# Mutating a minibinder against a Salinimicrobium IPExxxVDY family protein

The target was an IPExxxVDY family protein from Salinimicrobium.

Target sequence: MPAHKLVLDEVFEEAYKLIAIHCSVEEYKLAFLLNKHLNLRLARSPKDIDFHIKGTHVLFALYKFEDQFKDCDYYLVSNISKAEDLSTANPNSLFGERERTIRKSYLLPEFKNVDFFLKIEEETGGVSEKLLLERIKEIPQVSMAYSIDQEQIKSKENLIFD

Starting binder sequence: SPRYTPAYRKYKPIVDKLLGMLDEYDADAAREYLLEKLGFDEEDVEKMMDALYYVHAQDGEGKEEVEVEVVELARELRERNQ

Co-folded model of the target and the binder:
Amino acid sequence: MPAHKLVLDEVFEEAYKLIAIHCSVEEYKLAFLLNKHLNLRLARSPKDIDFHIKGTHVLFALYKFEDQFKDCDYYLVSNISKAEDLSTANPNSLFGERERTIRKSYLLPEFKNVDFFLKIEEETGGVSEKLLLERIKEIPQVSMAYSIDQEQIKSKENLIFD
Amino acid sequence: SPRYTPAYRKYKPIVDKLLGMLDEYDADAAREYLLEKLGFDEEDVEKMMDALYYVHAQDGEGKEEVEVEVVELARELRERNQ
Repeated sequence: MPAHKLVLDEVFEEAYKLIAIHCSVEEYKLAFLLNKHLNLRLARSPKDIDFHIKGTHVLFALYKFEDQFKDCDYYLVSNISKAEDLSTANPNSLFGERERTIRKSYLLPEFKNVDFFLKIEEETGGVSEKLLLERIKEIPQVSMAYSIDQEQIKSKENLIFD
Repeated sequence: SPRYTPAYRKYKPIVDKLLGMLDEYDADAAREYLLEKLGFDEEDVEKMMDALYYVHAQDGEGKEEVEVEVVELARELRERNQ
């Protein structure tokens, strides 16, 4: 019955704002810069986002700030998880060099060029996305920032942060 | 425990002062302190700033464990630059 599919789509269309950020600094430095320029208090969540893909845990750093004054939550997340894959190493090679590969996994694979997402969940709609984008673009280390329309997101289930 | 060594006691207040500058979002003050008061070269300043950003973004109980490593880094870089 198609009713189950429609219920899932309706849940993932709940109102939130999603901002893509292109920035080559590490997530903890971007959190500092966003806190400074947007007056936030992003802090690293004690639990990373943990995806279980083909028997492997893929972890994404998550930074969270609950703004009780505005009744909104801010989430900064890396789009890219990097893991060193030593399984391709040949320890018996006579010439001895180990091959090191970096396996990349993406939180939203449809947006592989994006470094970070800022997700804003709000109950009352008081946050100005335009103002946030203007302030984010003023950060020298940010090369690009823009709003992502929810209709462009295919992997919406990956944005449910508990 | 590294927290009770004379070296840790010497460098912990320095790291606390630098983190205080980041609490006020004054990363330039932290860099200037590392350059001028501690005598770090530019490469070591950026290593130390990266560590300070990392611990500044931590919360709760995990922060103290990371601070021990940052204090040890400050000691190593200071003694290397003498």

All structures and binding effects described here were computed, and none was measured.

## Step 1: Y53E/A57M

Tyr53 and Ala57 sat in the binder's third helix. The starting design, which served as the first reference, could not be placed reliably on the target, so neither residue had known partners. On a quick computational pass, Y53E/A57M seemed to hurt binding.

The variant had no dependable placement either. It traded an aromatic ring for a charge and a methyl group for a long side chain, but the two effects could not be separated.

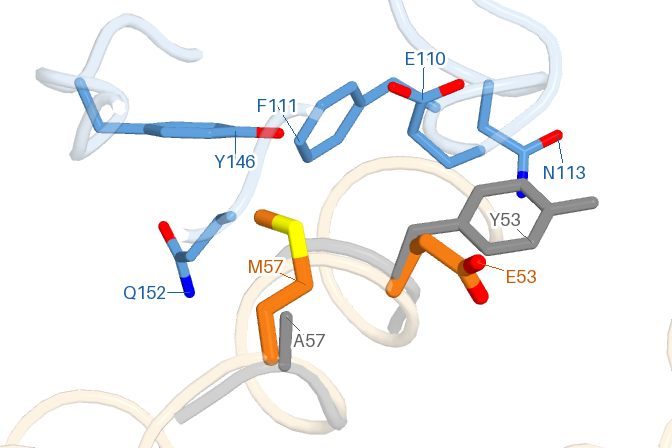
Close-up of Y53E/A57M with the old binder laid onto the new pose, showing old side chains in gray, new ones in orange, and target Glu110, Phe111, Asn113, Tyr146 and Gln152 in blue. Each close-up shows one of several predicted models, with close polar atoms joined by dashes; the discussion ignores those that don't recur across predictions.

## Step 2: Y54E

Tyr54, the next residue along that helix, likewise had no contacts that could be trusted. Adding Y54E to the binder was predicted to make binding weaker.

The binding mode remained unresolved. Losing a broad ring that could be buried against the target may have mattered, though there were no contacts to confirm it.

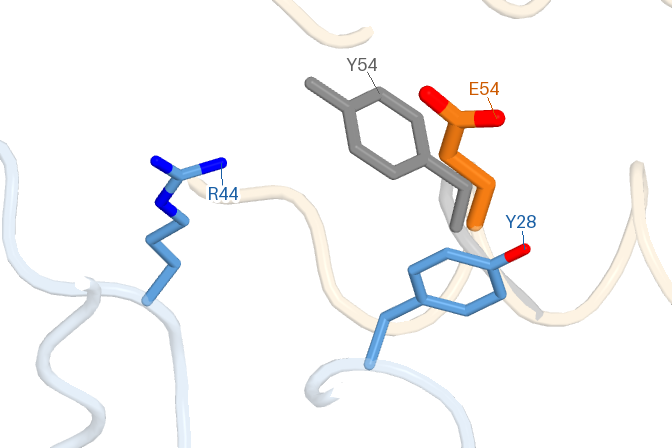
Close-up of Y54E with target Tyr28 and Arg44.

## Step 3: Y54P

The same tyrosine, still without assigned partners, was changed to proline. Compared with the reference, the binder carrying Y54P showed a loss of predicted affinity.

Again no reliable pose emerged. Proline lacks a backbone amide hydrogen and tends to disrupt helices, but glutamate had also lost ground here, so removal of the ring was the simplest shared explanation.

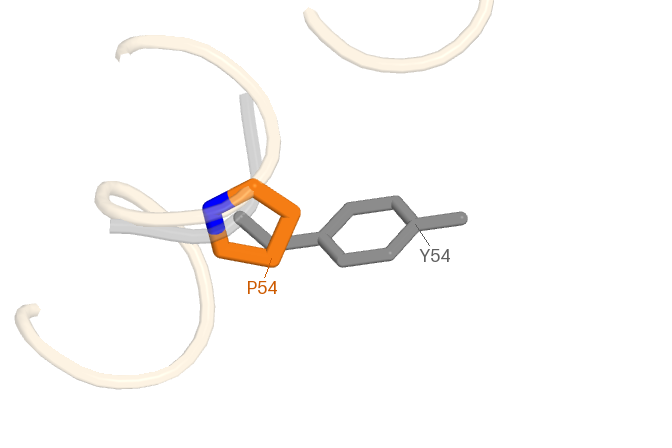
Close-up of Y54P with the old binder laid onto the new pose and no target residue near enough to draw.

## Step 4: D59Q

Asp59 lay in the loop after the binder's third helix, its contacts also undefined. A first look at the D59Q model suggested that it helped binding, and it became the reference.

The binder now had a credible placement, with Gln59 resting against Ala43 in a target loop. A longer, neutral side chain probably lay more comfortably beside that methyl group than a short carboxylate, which is costly to strip of water.

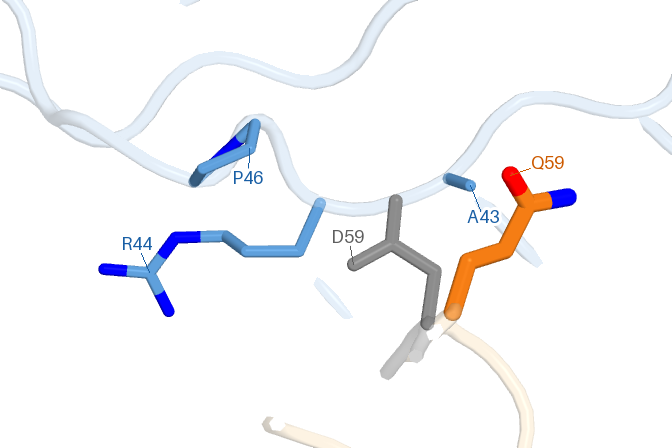
Close-up of D59Q with target Ala43, Arg44 and Pro46.

## Step 5: R31E

Arg31, in the binder's second helix, sat close to target Lys29, putting positive charge next to positive charge. With R31E added, binding was expected to be tighter, and the mutation was carried forward.

Glu31 made no lasting contact with the target. The gain therefore probably came from relieving repulsion, as there was no sign of a stable new salt bridge.

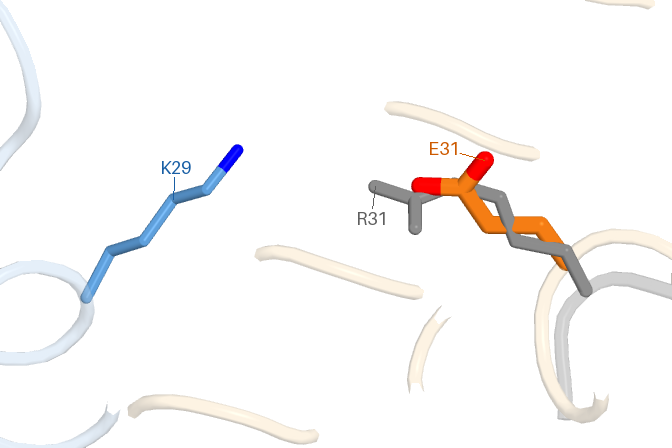
Close-up of R31E with target Lys29.

## Step 6: D50S

Asp50, in the binder's third helix, leaned against target Tyr28. Relative to the reference, the D50S binder lost affinity in the calculation, so aspartate stayed.

Ser50 formed a hydrogen bond to Tyr28 but gave up the packing. That bond apparently did not make up for the smaller surface, or perhaps for the loss of negative charge near a lysine-bearing target helix.

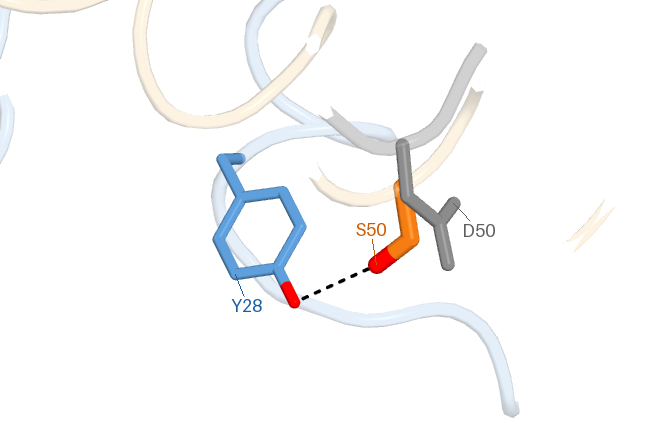
Close-up of D50S with target Tyr28.

## Step 7: Y25F

Tyr25, in the loop between the binder's first two helices, lay across Phe32, Asn35 and Lys36 of a target helix. The modelling suggested that Y25F helped binding, and it joined the reference.

Phe25 kept the same partners. The ring was evidently enough to cover Phe32 and the neighbouring side chains, and dropping the hydroxyl may have spared the cost of partly burying a polar group.

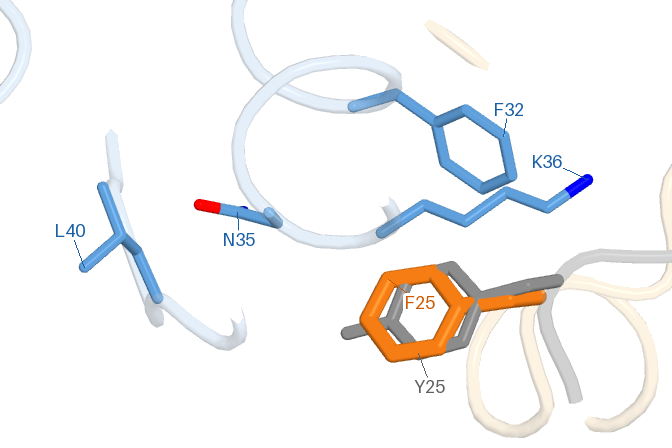
Close-up of Y25F with target Phe32, Asn35, Lys36 and Leu40.

## Step 8: V55L

Val55 belonged to the binder's third helix but had no persistent contact with the target. Adding V55L made essentially no difference to predicted binding, and the reference kept valine.

Leu55 did not engage the target either. A slightly larger hydrophobic side chain presumably had little to offer away from the interface.

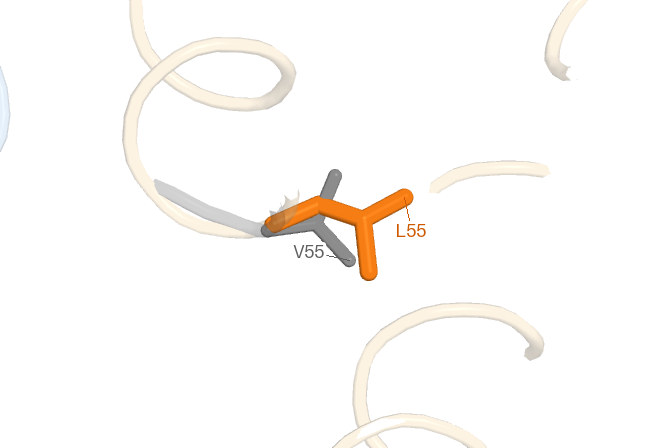
Close-up of V55L, with no target residue within drawing range.

## Step 9: L22A

Leu22, in the binder's first helix, pressed against target Phe32. Against the reference, the binder carrying L22A showed a large loss of computed affinity, and the mutation was dropped.

The variant could no longer be positioned with any certainty. Alanine was probably too short to reach Phe32, leaving a gap in the hydrophobic contact, and it may also have loosened the binder's own core.

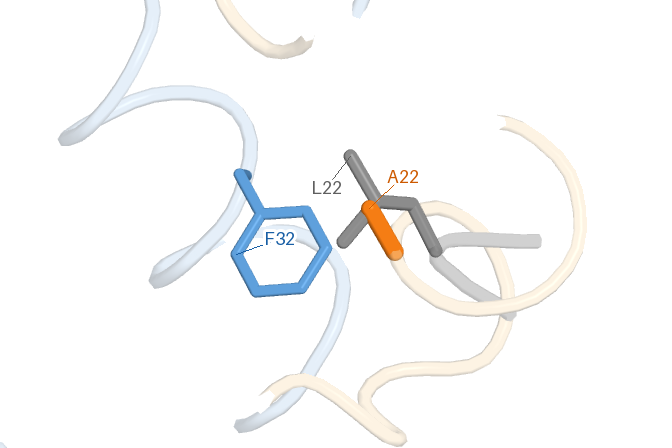
Close-up of L22A with target Phe32, the variant laid onto the earlier design's pose.

## Step 10: F25G

This mutation removed the binder side chain that covered target Phe32, Asn35 and Lys36. In the prediction, F25G seemed to hurt binding badly, and Phe25 was retained.

Gly25 made a backbone hydrogen bond to Lys36, but the side-chain packing was gone. As at position 50, a hydrogen bond appeared to be poor compensation for lost surface, and glycine may also have made the loop more mobile.

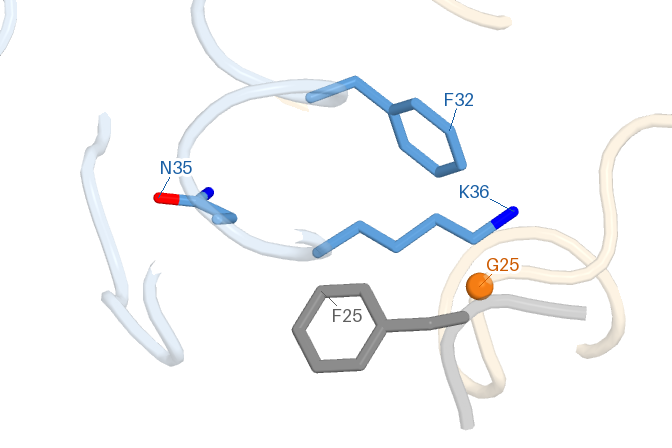
Close-up of F25G with target Phe32, Asn35 and Lys36.

## Step 11: E67M/R78K

Glu67 and Arg78 were both in the binder's fourth helix, and neither touched the target consistently. Adding E67M/R78K was predicted to tighten binding, and both mutations entered the reference.

Met67 and Lys78 stayed clear of the target too, so the contacts did not explain the gain. An indirect effect through the binder's fold or overall charge was possible, and neither mutation could be credited alone.

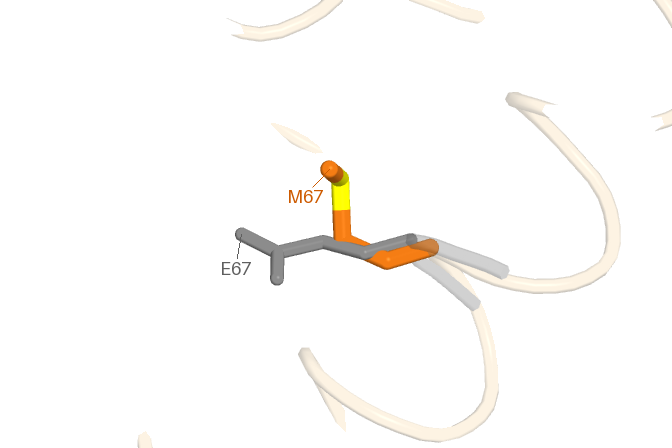
Close-up of E67M, with no target residue close enough to show.

## Step 12: F25V/Y53H

Binder Phe25 lay over target Phe32, Asn35 and Lys36, while binder Tyr53 was now seen to nestle against Tyr28, Lys29 and Phe32. Compared with the reference, the F25V/Y53H binder showed a steep drop in modelled affinity and was set aside.

It had no well-defined binding mode. Valine is short and branched, and histidine is smaller and more polar than tyrosine, so both probably covered the area around Phe32 less well. Either could have accounted for most of the loss.

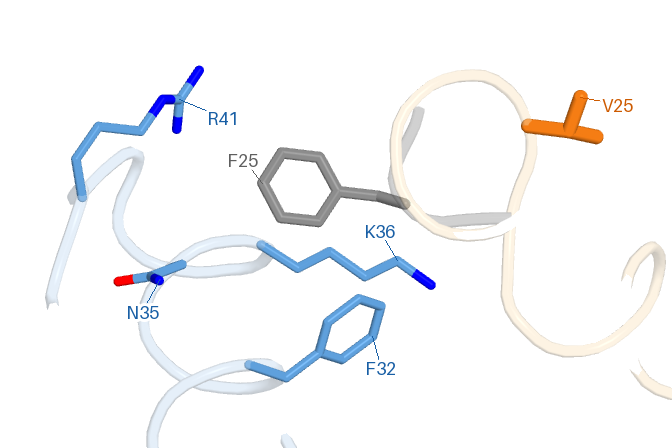
Close-up of F25V with target Phe32, Asn35, Lys36 and Arg41, the variant laid onto the earlier design's pose.

## Step 13: F40W

Phe40, in the loop after the binder's second helix, had no regular partner on the target. On a quick pass, F40W seemed binding-neutral in the model, and the reference was unchanged.

Trp40 found no partner either. The larger ring appeared to be tolerated, but it added nothing to the interface.

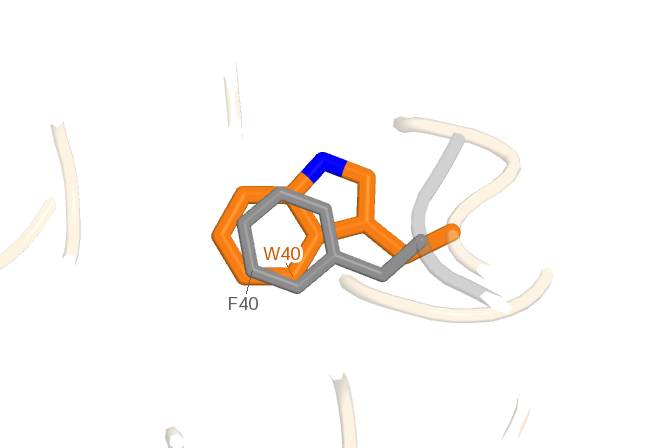
Close-up of F40W with the old binder laid onto the new pose and no target residue near enough to draw.

## Step 14: F25L

Binder Phe25, with its ring on target Phe32, Asn35 and Lys36, was this time replaced by leucine. With F25L, binding was expected to be much weaker, so phenylalanine remained.

Leu25 still reached Phe32 and Lys36 but lost Asn35. Hydrophobicity alone was apparently not enough. Taken with the tyrosine and glycine results, this suggested that the site needed the breadth and flatness of an aromatic ring.

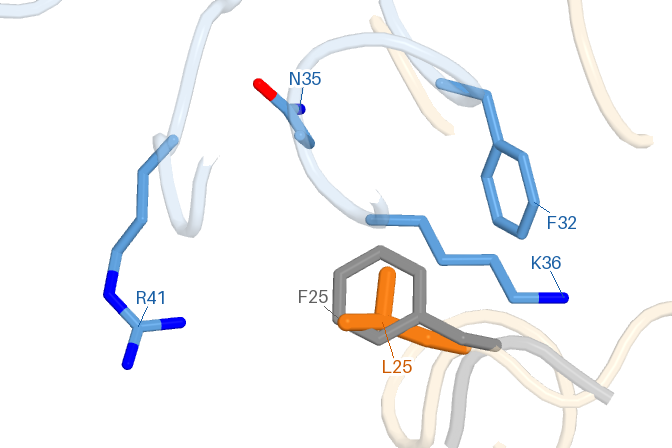
Close-up of F25L with target Phe32, Asn35, Lys36 and Arg41.

## Step 15: P2V/Q58F

Pro2, near the binder's N-terminus, had no stable target contact, whereas Gln58, in the loop after the third helix, rested against target Arg44. Relative to the reference, the binder carrying P2V/Q58F showed a gain in predicted affinity, and both mutations were kept.

Val2 remained off the interface, and Phe58 lay against Arg44. An aromatic face suits arginine, offering packing and a possible cation–π interaction. That was a plausible source of the gain, although Q58F was never tested without P2V.

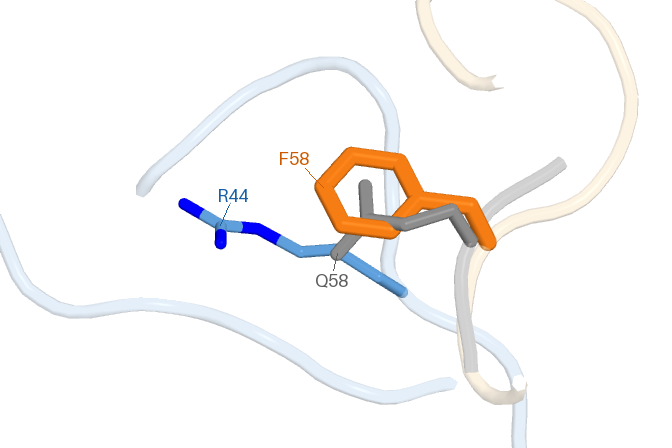
Close-up of Q58F with target Arg44.

## Step 16: A27L/Y53D

Ala27, in the binder's second helix, only grazed target Phe32, while binder Tyr53 sat against Tyr28, Lys29 and Phe32. The calculation suggested that A27L/Y53D hurt binding severely, and neither mutation was adopted.

The variant lost its defined placement. Aspartate would put a short, charged group against aromatic rings, and leucine may have crowded Phe32. Every variant lacking Tyr53 had fared worse, but each also carried a second mutation, so the case for tyrosine remained an inference.

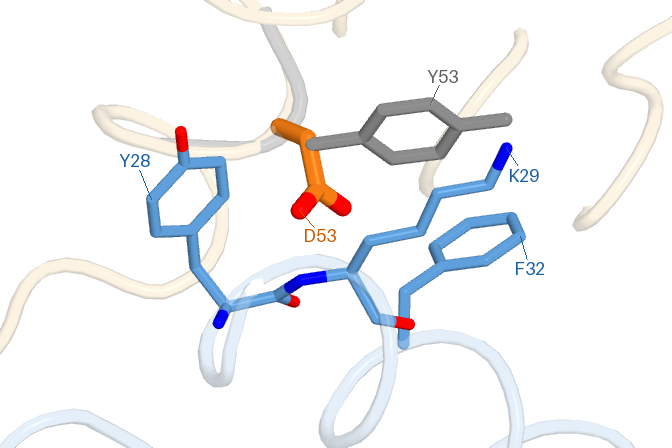
Close-up of Y53D with target Tyr28, Lys29 and Phe32, the variant laid onto the earlier design's pose.

## The best design and what this target wants

The best design came from step 15 and carried P2V/Y25F/R31E/Q58F/D59Q/E67M/R78K. Its predicted binding was far better than that of the starting design, and its modelled interface was well defined.

Final binder sequence: SVRYTPAYRKYKPIVDKLLGMLDEFDADAAEEYLLEKLGFDEEDVEKMMDALYYVHAFQGEGKEEVMVEVVELARELKERNQ

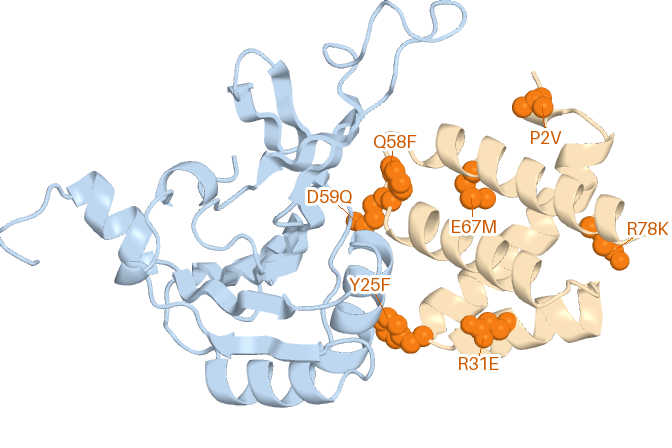
The whole final complex, with the target in pale blue, the binder in pale orange, and side chains that differ from the start as orange spheres.

The predictions favored close, largely aromatic packing around target Phe32 and Tyr28. Binder Leu22, Phe25, Tyr53 and His56 surrounded Phe32, while Asp50, Tyr53 and Tyr54 met Tyr28. Position 22 needed hydrophobic bulk, and position 25 did best with phenylalanine, which also spanned Asn35 and Lys36. Tyrosine was favored at 53 and 54, though 53 was changed only in paired mutations and 54 only before a pose emerged. Aspartate was preferred to serine at 50, where it both packed against Tyr28 and hydrogen-bonded to it in the final model. His56 was never varied.

Beside this patch, binder Ala57 made a backbone-to-backbone hydrogen bond with target Arg44 and touched Tyr63. The models favored neutral glutamine at 59 next to Ala43 and, more tentatively, an aromatic ring at 58 against Arg44.

The predictions argued against placing positive charge near target Lys29, shrinking the side chains around Phe32, replacing interface tyrosines with acidic residues, and trading packing for a hydrogen bond. Extra bulk at binder positions 40 and 55, away from the interface, brought no computed benefit.